Mutating a minibinder against a peptidoglycan domain protein

The binder covers a mixed surface on its target, a peptidoglycan domain protein, where helices and loops present aromatic, aliphatic and charged side chains. The 63-residue minibinder lays two helices across it. All structures here are computed, and each effect on binding comes from calculation rather than experiment.

Target: MNHRFNEAFEMLMGHEGGYVNHPNDPGGATCYGITERVARENGYTGVMRHLPLETARNIARRLWWDRYLCDDLPSSIALQIFDIAFNGGHPVRWLQLAIGVNADGIMGPLTLQAAHQADPRQVILRLNAYRLTYYTALKNWPHFGRGWANRVAGNLLRGAQ

Starting binder: SKEQMLKDFEEFYQDSLALVRARLEAAKSNPDPEYARKNLEGEIKLVEHQRDVMRDEIIELFQ

Numbered positions belong to the binder, while names such as W64 denote target residues. Each step mutates the baseline, the best design so far.

Problem 1. Leucine at position 40 touches I106, and histidine at position 49 touches T35, V38 and W64. Is predicted binding better with L to R at position 40 and H to N at position 49?

Solution. No, far worse, and no reliable bound arrangement emerges. A charge beside hydrophobic I106 may be responsible, but neither mutation is tested alone.

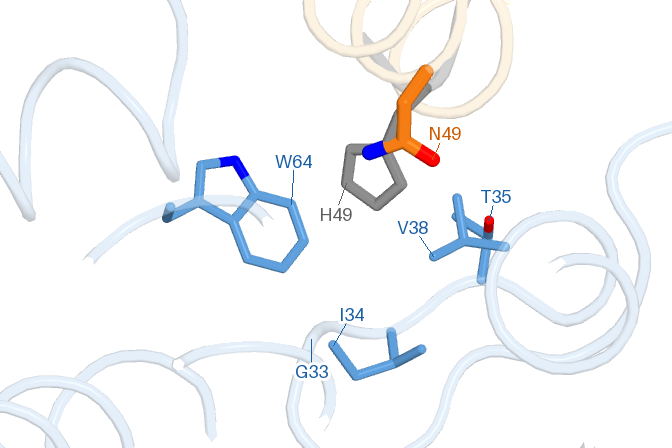
H to N at position 49, overlaid on the baseline pose, with the old side chain gray, the new one orange, and target residues including T35, V38 and W64 blue. Here and below, any dashes link polar atoms that lie close in one sampled model; the description keeps to bonds found in a majority of the models.

Problem 2. Tyrosine at position 35 rests on I106 and hydrogen-bonds to the M107 backbone. Is Y to Q at position 35 beneficial, detrimental or neutral?

Solution. Strongly detrimental, by prediction. The binder's placement becomes uncertain, suggesting that the ring helps anchor it on this loop.

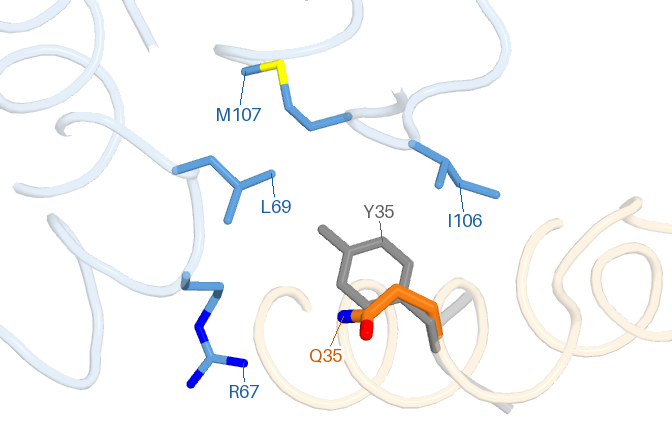
Y to Q at position 35, overlaid on the baseline pose near I106 and M107.

Problem 3. Arginine at position 23 lies against the similarly charged R93, while asparagine at position 30 grazes D104 and I106. Briefly: R to K at position 23, N to D at position 30, and predicted binding?

Solution. Greatly impaired, with no dependable pose. Lysine keeps the repulsion and aspartate may add another near D104, though their effects cannot be separated.

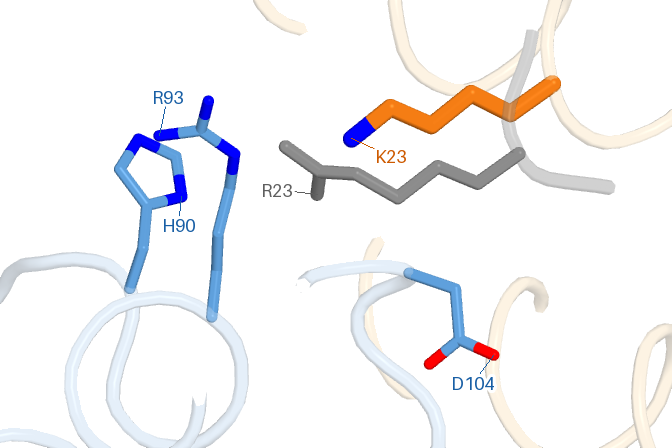
R to K at position 23, near R93 and D104.

Problem 4. Asparagine at position 39 scarcely reaches R67 and G105. Is modelled binding better with N to F at position 39?

Solution. Yes, far better. Phenylalanine nestles among R67, Y68, V92, I106 and M107, with a backbone hydrogen bond to R67, and glutamate at position 43 gains a salt bridge to R67. The ring probably fills a largely hydrophobic hollow. This becomes the baseline.

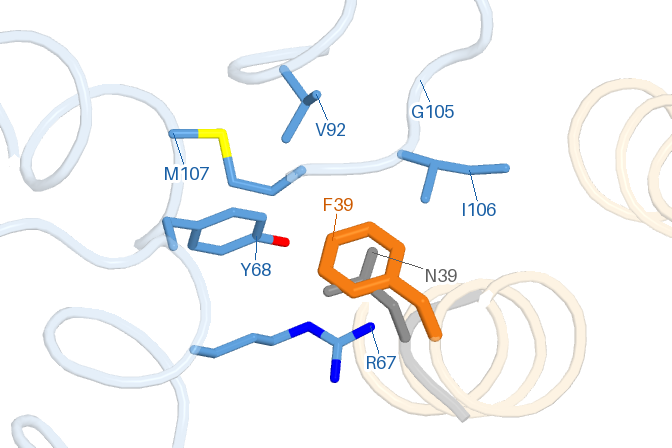
N to F at position 39, with R67, Y68, V92, I106 and M107.

Problem 5. Leucine at position 46 contacts W64, R67 and Y68. Choose a label for L to W at position 46: beneficial, detrimental or neutral.

Solution. Detrimental in the prediction. Tryptophan keeps W64 and reaches A85, G88 and G89, but positions 43, 50 and 56 lose packing. Its bulk may displace them.

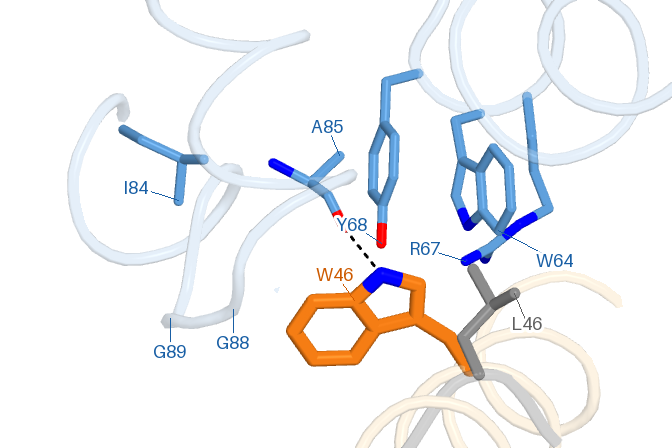
L to W at position 46, with W64, A85 and G88.

Problem 6. Methionine at position 54 leans on W148. What does M to Y at position 54 do to computed binding?

Solution. Essentially nothing. Tyrosine keeps that contact and hydrogen-bonds to W148, a gain perhaps offset by packing lost at positions 52 and 56.

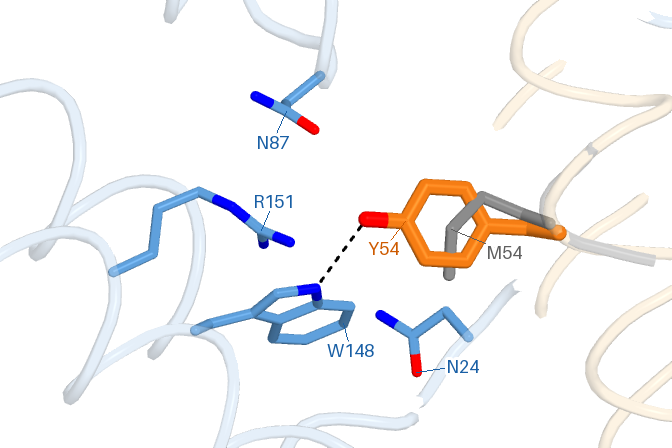
M to Y at position 54, beside W148.

Problem 7. Arginine at position 23 still sits near the positive R93. Is binding expected to be better with R to E at position 23?

Solution. Yes, better. Glutamate forms a salt bridge with R93 and touches D104, while positions 19 and 36 gain packing. Turning repulsion into attraction is the likely reason. The mutation is kept.

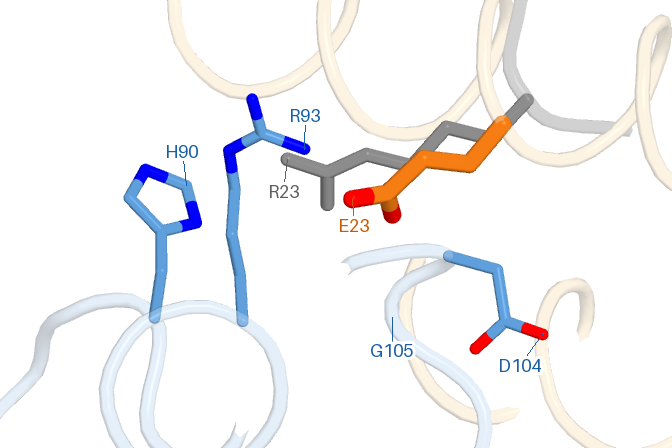
R to E at position 23, with R93 and D104.

Problem 8. Phenylalanine at position 9 brushes N140, and another at position 12 meets Y134 and L138. Are F to N at position 9 and F to D at position 12 together beneficial, detrimental or neutral?

Solution. Beneficial, as modelled. Asparagine remains peripheral, while aspartate touches L138 and hydrogen-bonds to the backbone of K139 and N140. The salt bridge to K139 shifts from position 11 to position 15. This loop may prefer polar partners, although neither mutation is isolated. Both join the baseline.

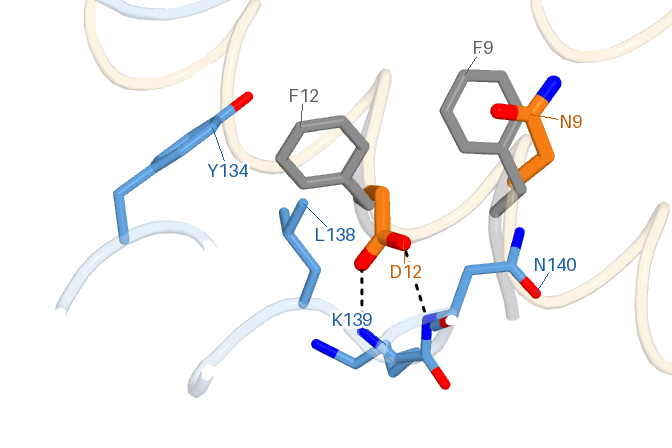
F to N at position 9 and F to D at position 12, with L138, K139 and N140.

Problem 9. The binder's terminal glutamine touches and hydrogen-bonds to H22. Briefly: Q to G at position 63 and predicted binding?

Solution. No real effect. Glycine makes no lasting contact, so this chain end probably contributes little.

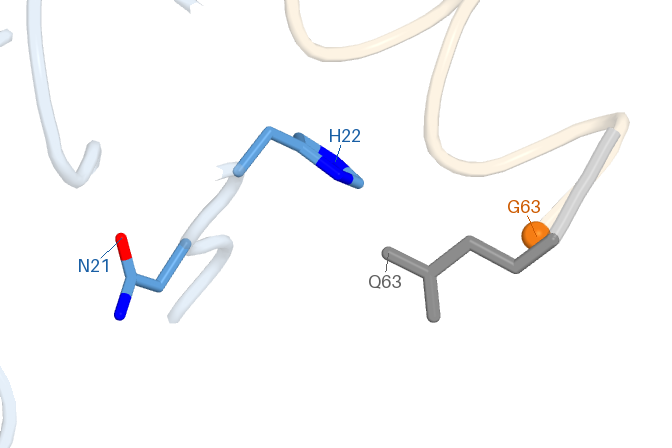
Q to G at position 63, near H22.

Problem 10. Methionine at position 5 touches H143 and F144 and has a backbone hydrogen bond to N140; position 24 has no stable contact. Is computed binding better with M to A at position 5 and L to M at position 24?

Solution. No, about the same. Alanine keeps only the backbone bond, and position 24 stays unengaged. New packing from positions 57, 61 and 62 may compensate.

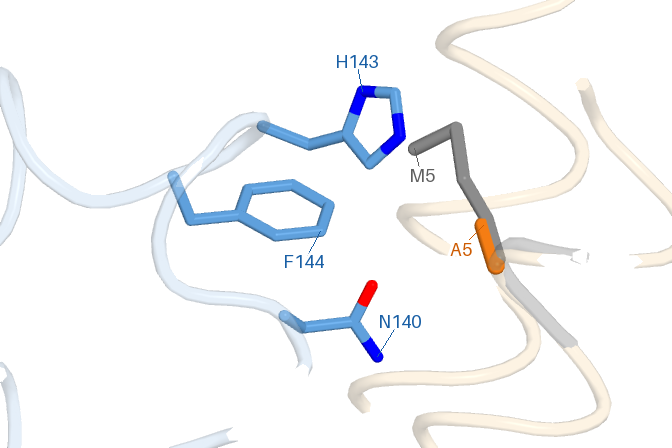
M to A at position 5, with N140, H143 and F144.

Problem 11. Alanine at position 36 sits against I106. Is A to M at position 36 beneficial, detrimental or neutral?

Solution. Predicted to be detrimental. Methionine also touches I106, so the contacts do not explain the loss; crowding is one possibility.

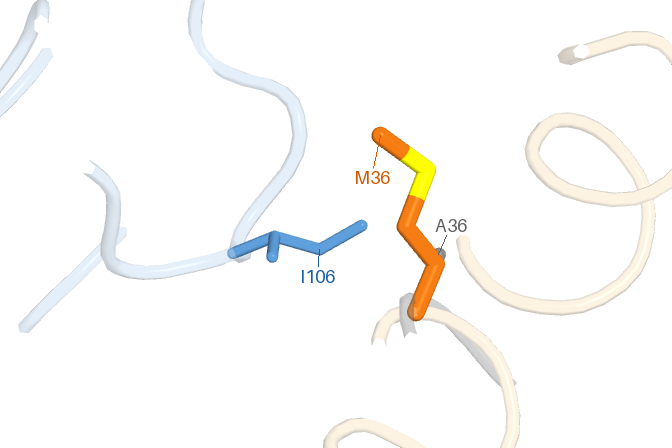
A to M at position 36, beside I106.

Problem 12. Valine at position 53 skims G33 and T35. How does V to I at position 53 affect modelled binding?

Solution. Hardly at all. Isoleucine settles against both, but apparently adds too little to matter.

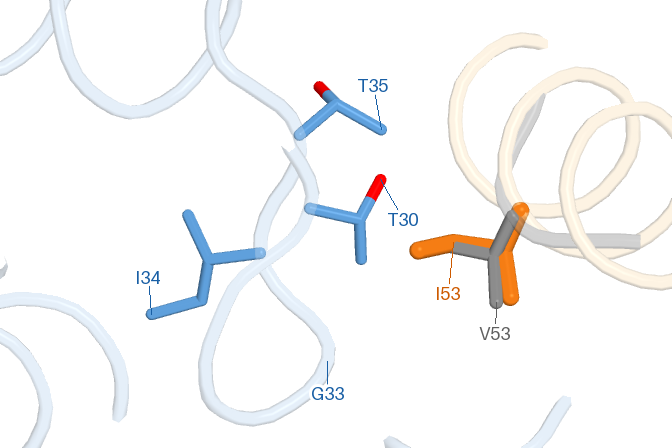
V to I at position 53, with G33 and T35.

Problem 13. Aspartate at position 8 touches K139, and leucine at position 46 touches W64 and Y68. Is predicted binding better with D to A at position 8 and L to Q at position 46?

Solution. No, about the same. Alanine meets K139 and N140, while glutamine hydrogen-bonds to W64 and the L63 backbone, possibly making up for leucine's packing.

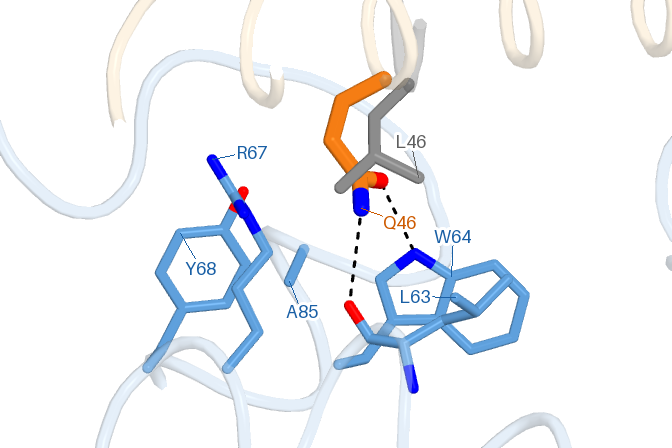
L to Q at position 46, with L63, W64 and Y68.

Problem 14. Serine at position 16 only just reaches H90 and Y134. Label S to D at position 16 as beneficial, detrimental or neutral.

Solution. Neutral, by calculation. Aspartate hydrogen-bonds to both, but the cost of stripping water from its charge may cancel the gain.

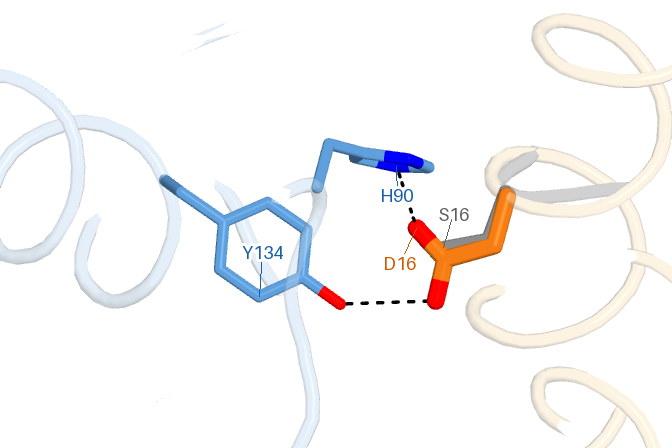
S to D at position 16, with H90 and Y134.

Problem 15. Aspartate at position 8 touches K139; another at position 56 hydrogen-bonds with H22 and T30, close to the negative D25. Briefly: D to E at position 8, D to Q at position 56, and expected binding?

Solution. Little change. Glutamate adds a hydrogen bond to H143, and glutamine adds bonds to D25 and the G28 backbone. Contacts lost at positions 5 and 46 may offset these.

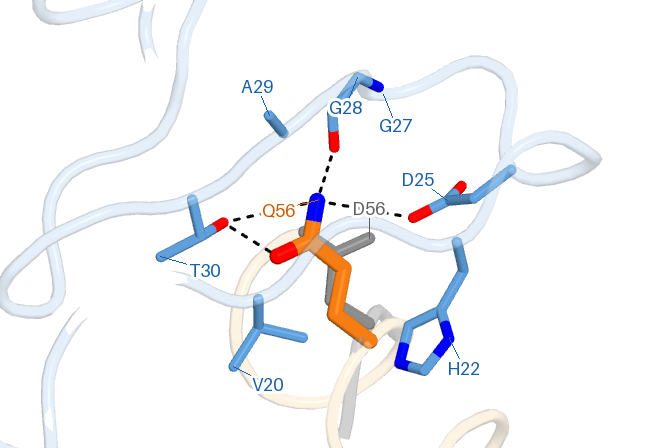
D to Q at position 56, with H22, D25, G28 and T30.

Problem 16. Histidine at position 49 now contacts I34, T35, V38 and W64, hydrogen-bonding to T35 and the G33 backbone. Is modelled binding better with H to I at position 49?

Solution. No, about the same. Isoleucine retains only V38, so histidine's network appears dispensable. This hints, without proof, that arginine was the trouble in the first step.

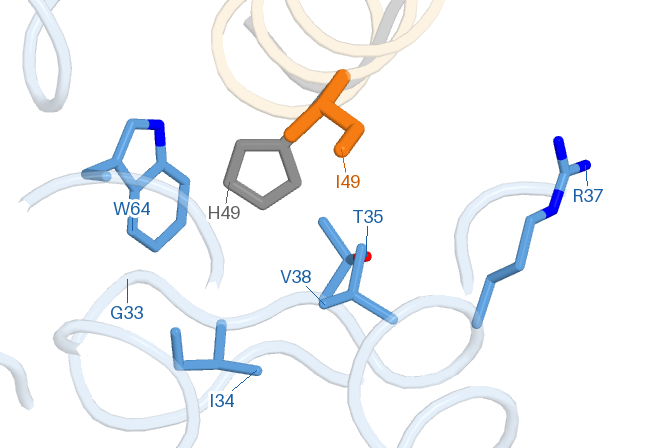
H to I at position 49, with T35, V38 and W64.

Problem 17. Phenylalanine at position 39 sits among R67, Y68, V92, I106 and M107, and aspartate at position 56 beside H22, D25 and T30. Are F to Y at position 39 and D to L at position 56 beneficial, detrimental or neutral?

Solution. Jointly neutral in the prediction. Tyrosine keeps R67 and I106, and leucine touches H22, D25 and T30. Either ring may suffice, or removing the charge near D25 may mask a loss.

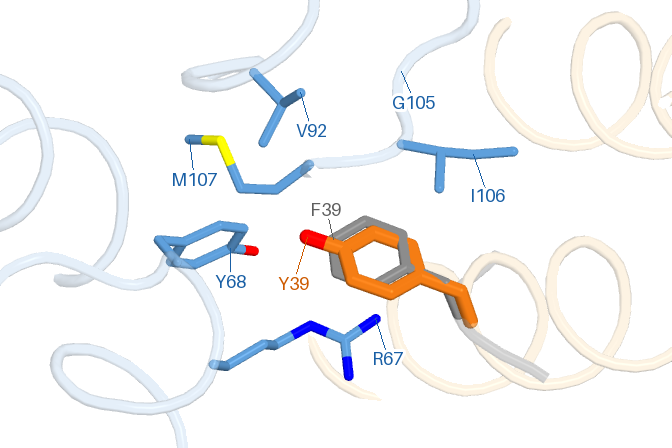
F to Y at position 39, with R67, Y68 and I106.

Problem 18. Leucine at position 40 contacts I106, and glutamate at position 60 grazes V20 and H22. What do L to M at position 40 and E to K at position 60 do to computed binding?

Solution. Nothing appreciable. Methionine preserves the hydrophobic contact with I106 and lysine merely brushes D25 and T30, which probably explains the tolerance.

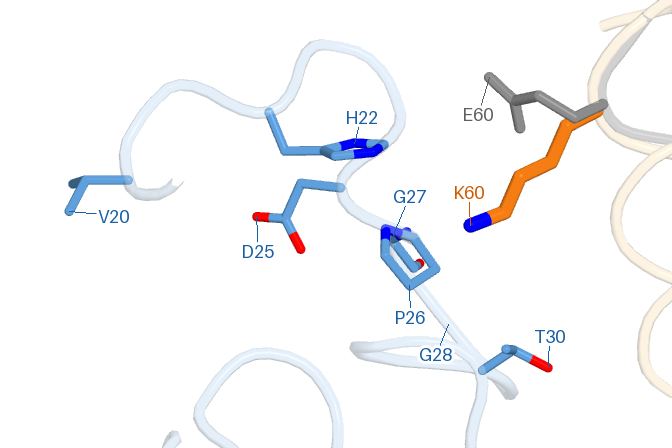
E to K at position 60, near V20, H22, D25 and T30.

Problem 19. Glutamate at position 23 pairs with R93 and touches D104. Is predicted binding better with E to D at position 23?

Solution. No, about the same. Aspartate keeps the salt bridge, suggesting that charge matters more than length here.

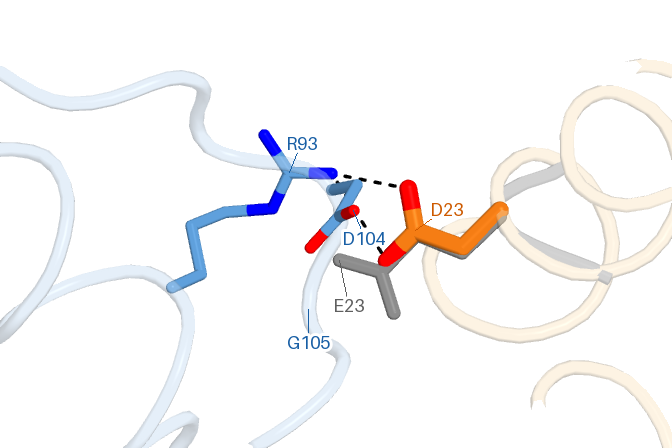
E to D at position 23, with R93 and D104.

The best design is the baseline from step 8, predicted to bind far better than the start. It carries F to N at position 9, F to D at position 12, R to E at position 23 and N to F at position 39.

Final binder: SKEQMLKDNEEDYQDSLALVRAELEAAKSNPDPEYARKFLEGEIKLVEHQRDVMRDEIIELFQ

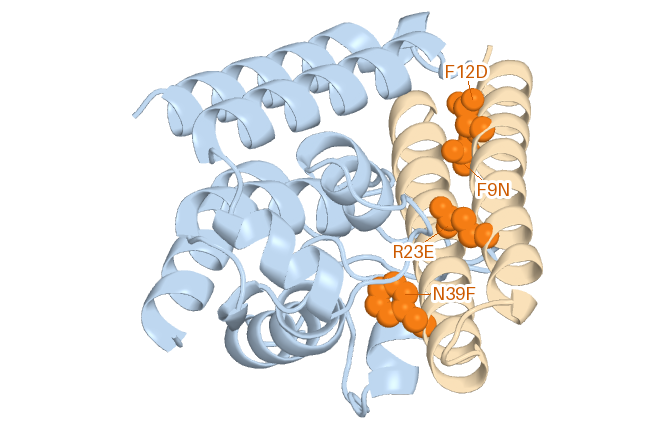
The final complex, with the target pale blue, the binder pale orange, and side chains that differ from the start as orange spheres.

Above all, the predictions favor a hydrophobic cluster around I106 and M107: tyrosine at position 35, an aromatic ring at position 39, a small alanine at position 36, and leucine or methionine at position 40. They also favor an acidic side chain at position 23, facing R93, and the combination of asparagine at position 9 and aspartate at position 12 near the K139 loop.

They disfavor added bulk at positions 36 and 46, glutamine in place of the ring at position 35 and, less certainly, positive charge at position 40 or negative charge at position 30. Extra hydrogen bonds or packing at positions 16, 53, 54 and 56 bring no predicted gain in the variants tried.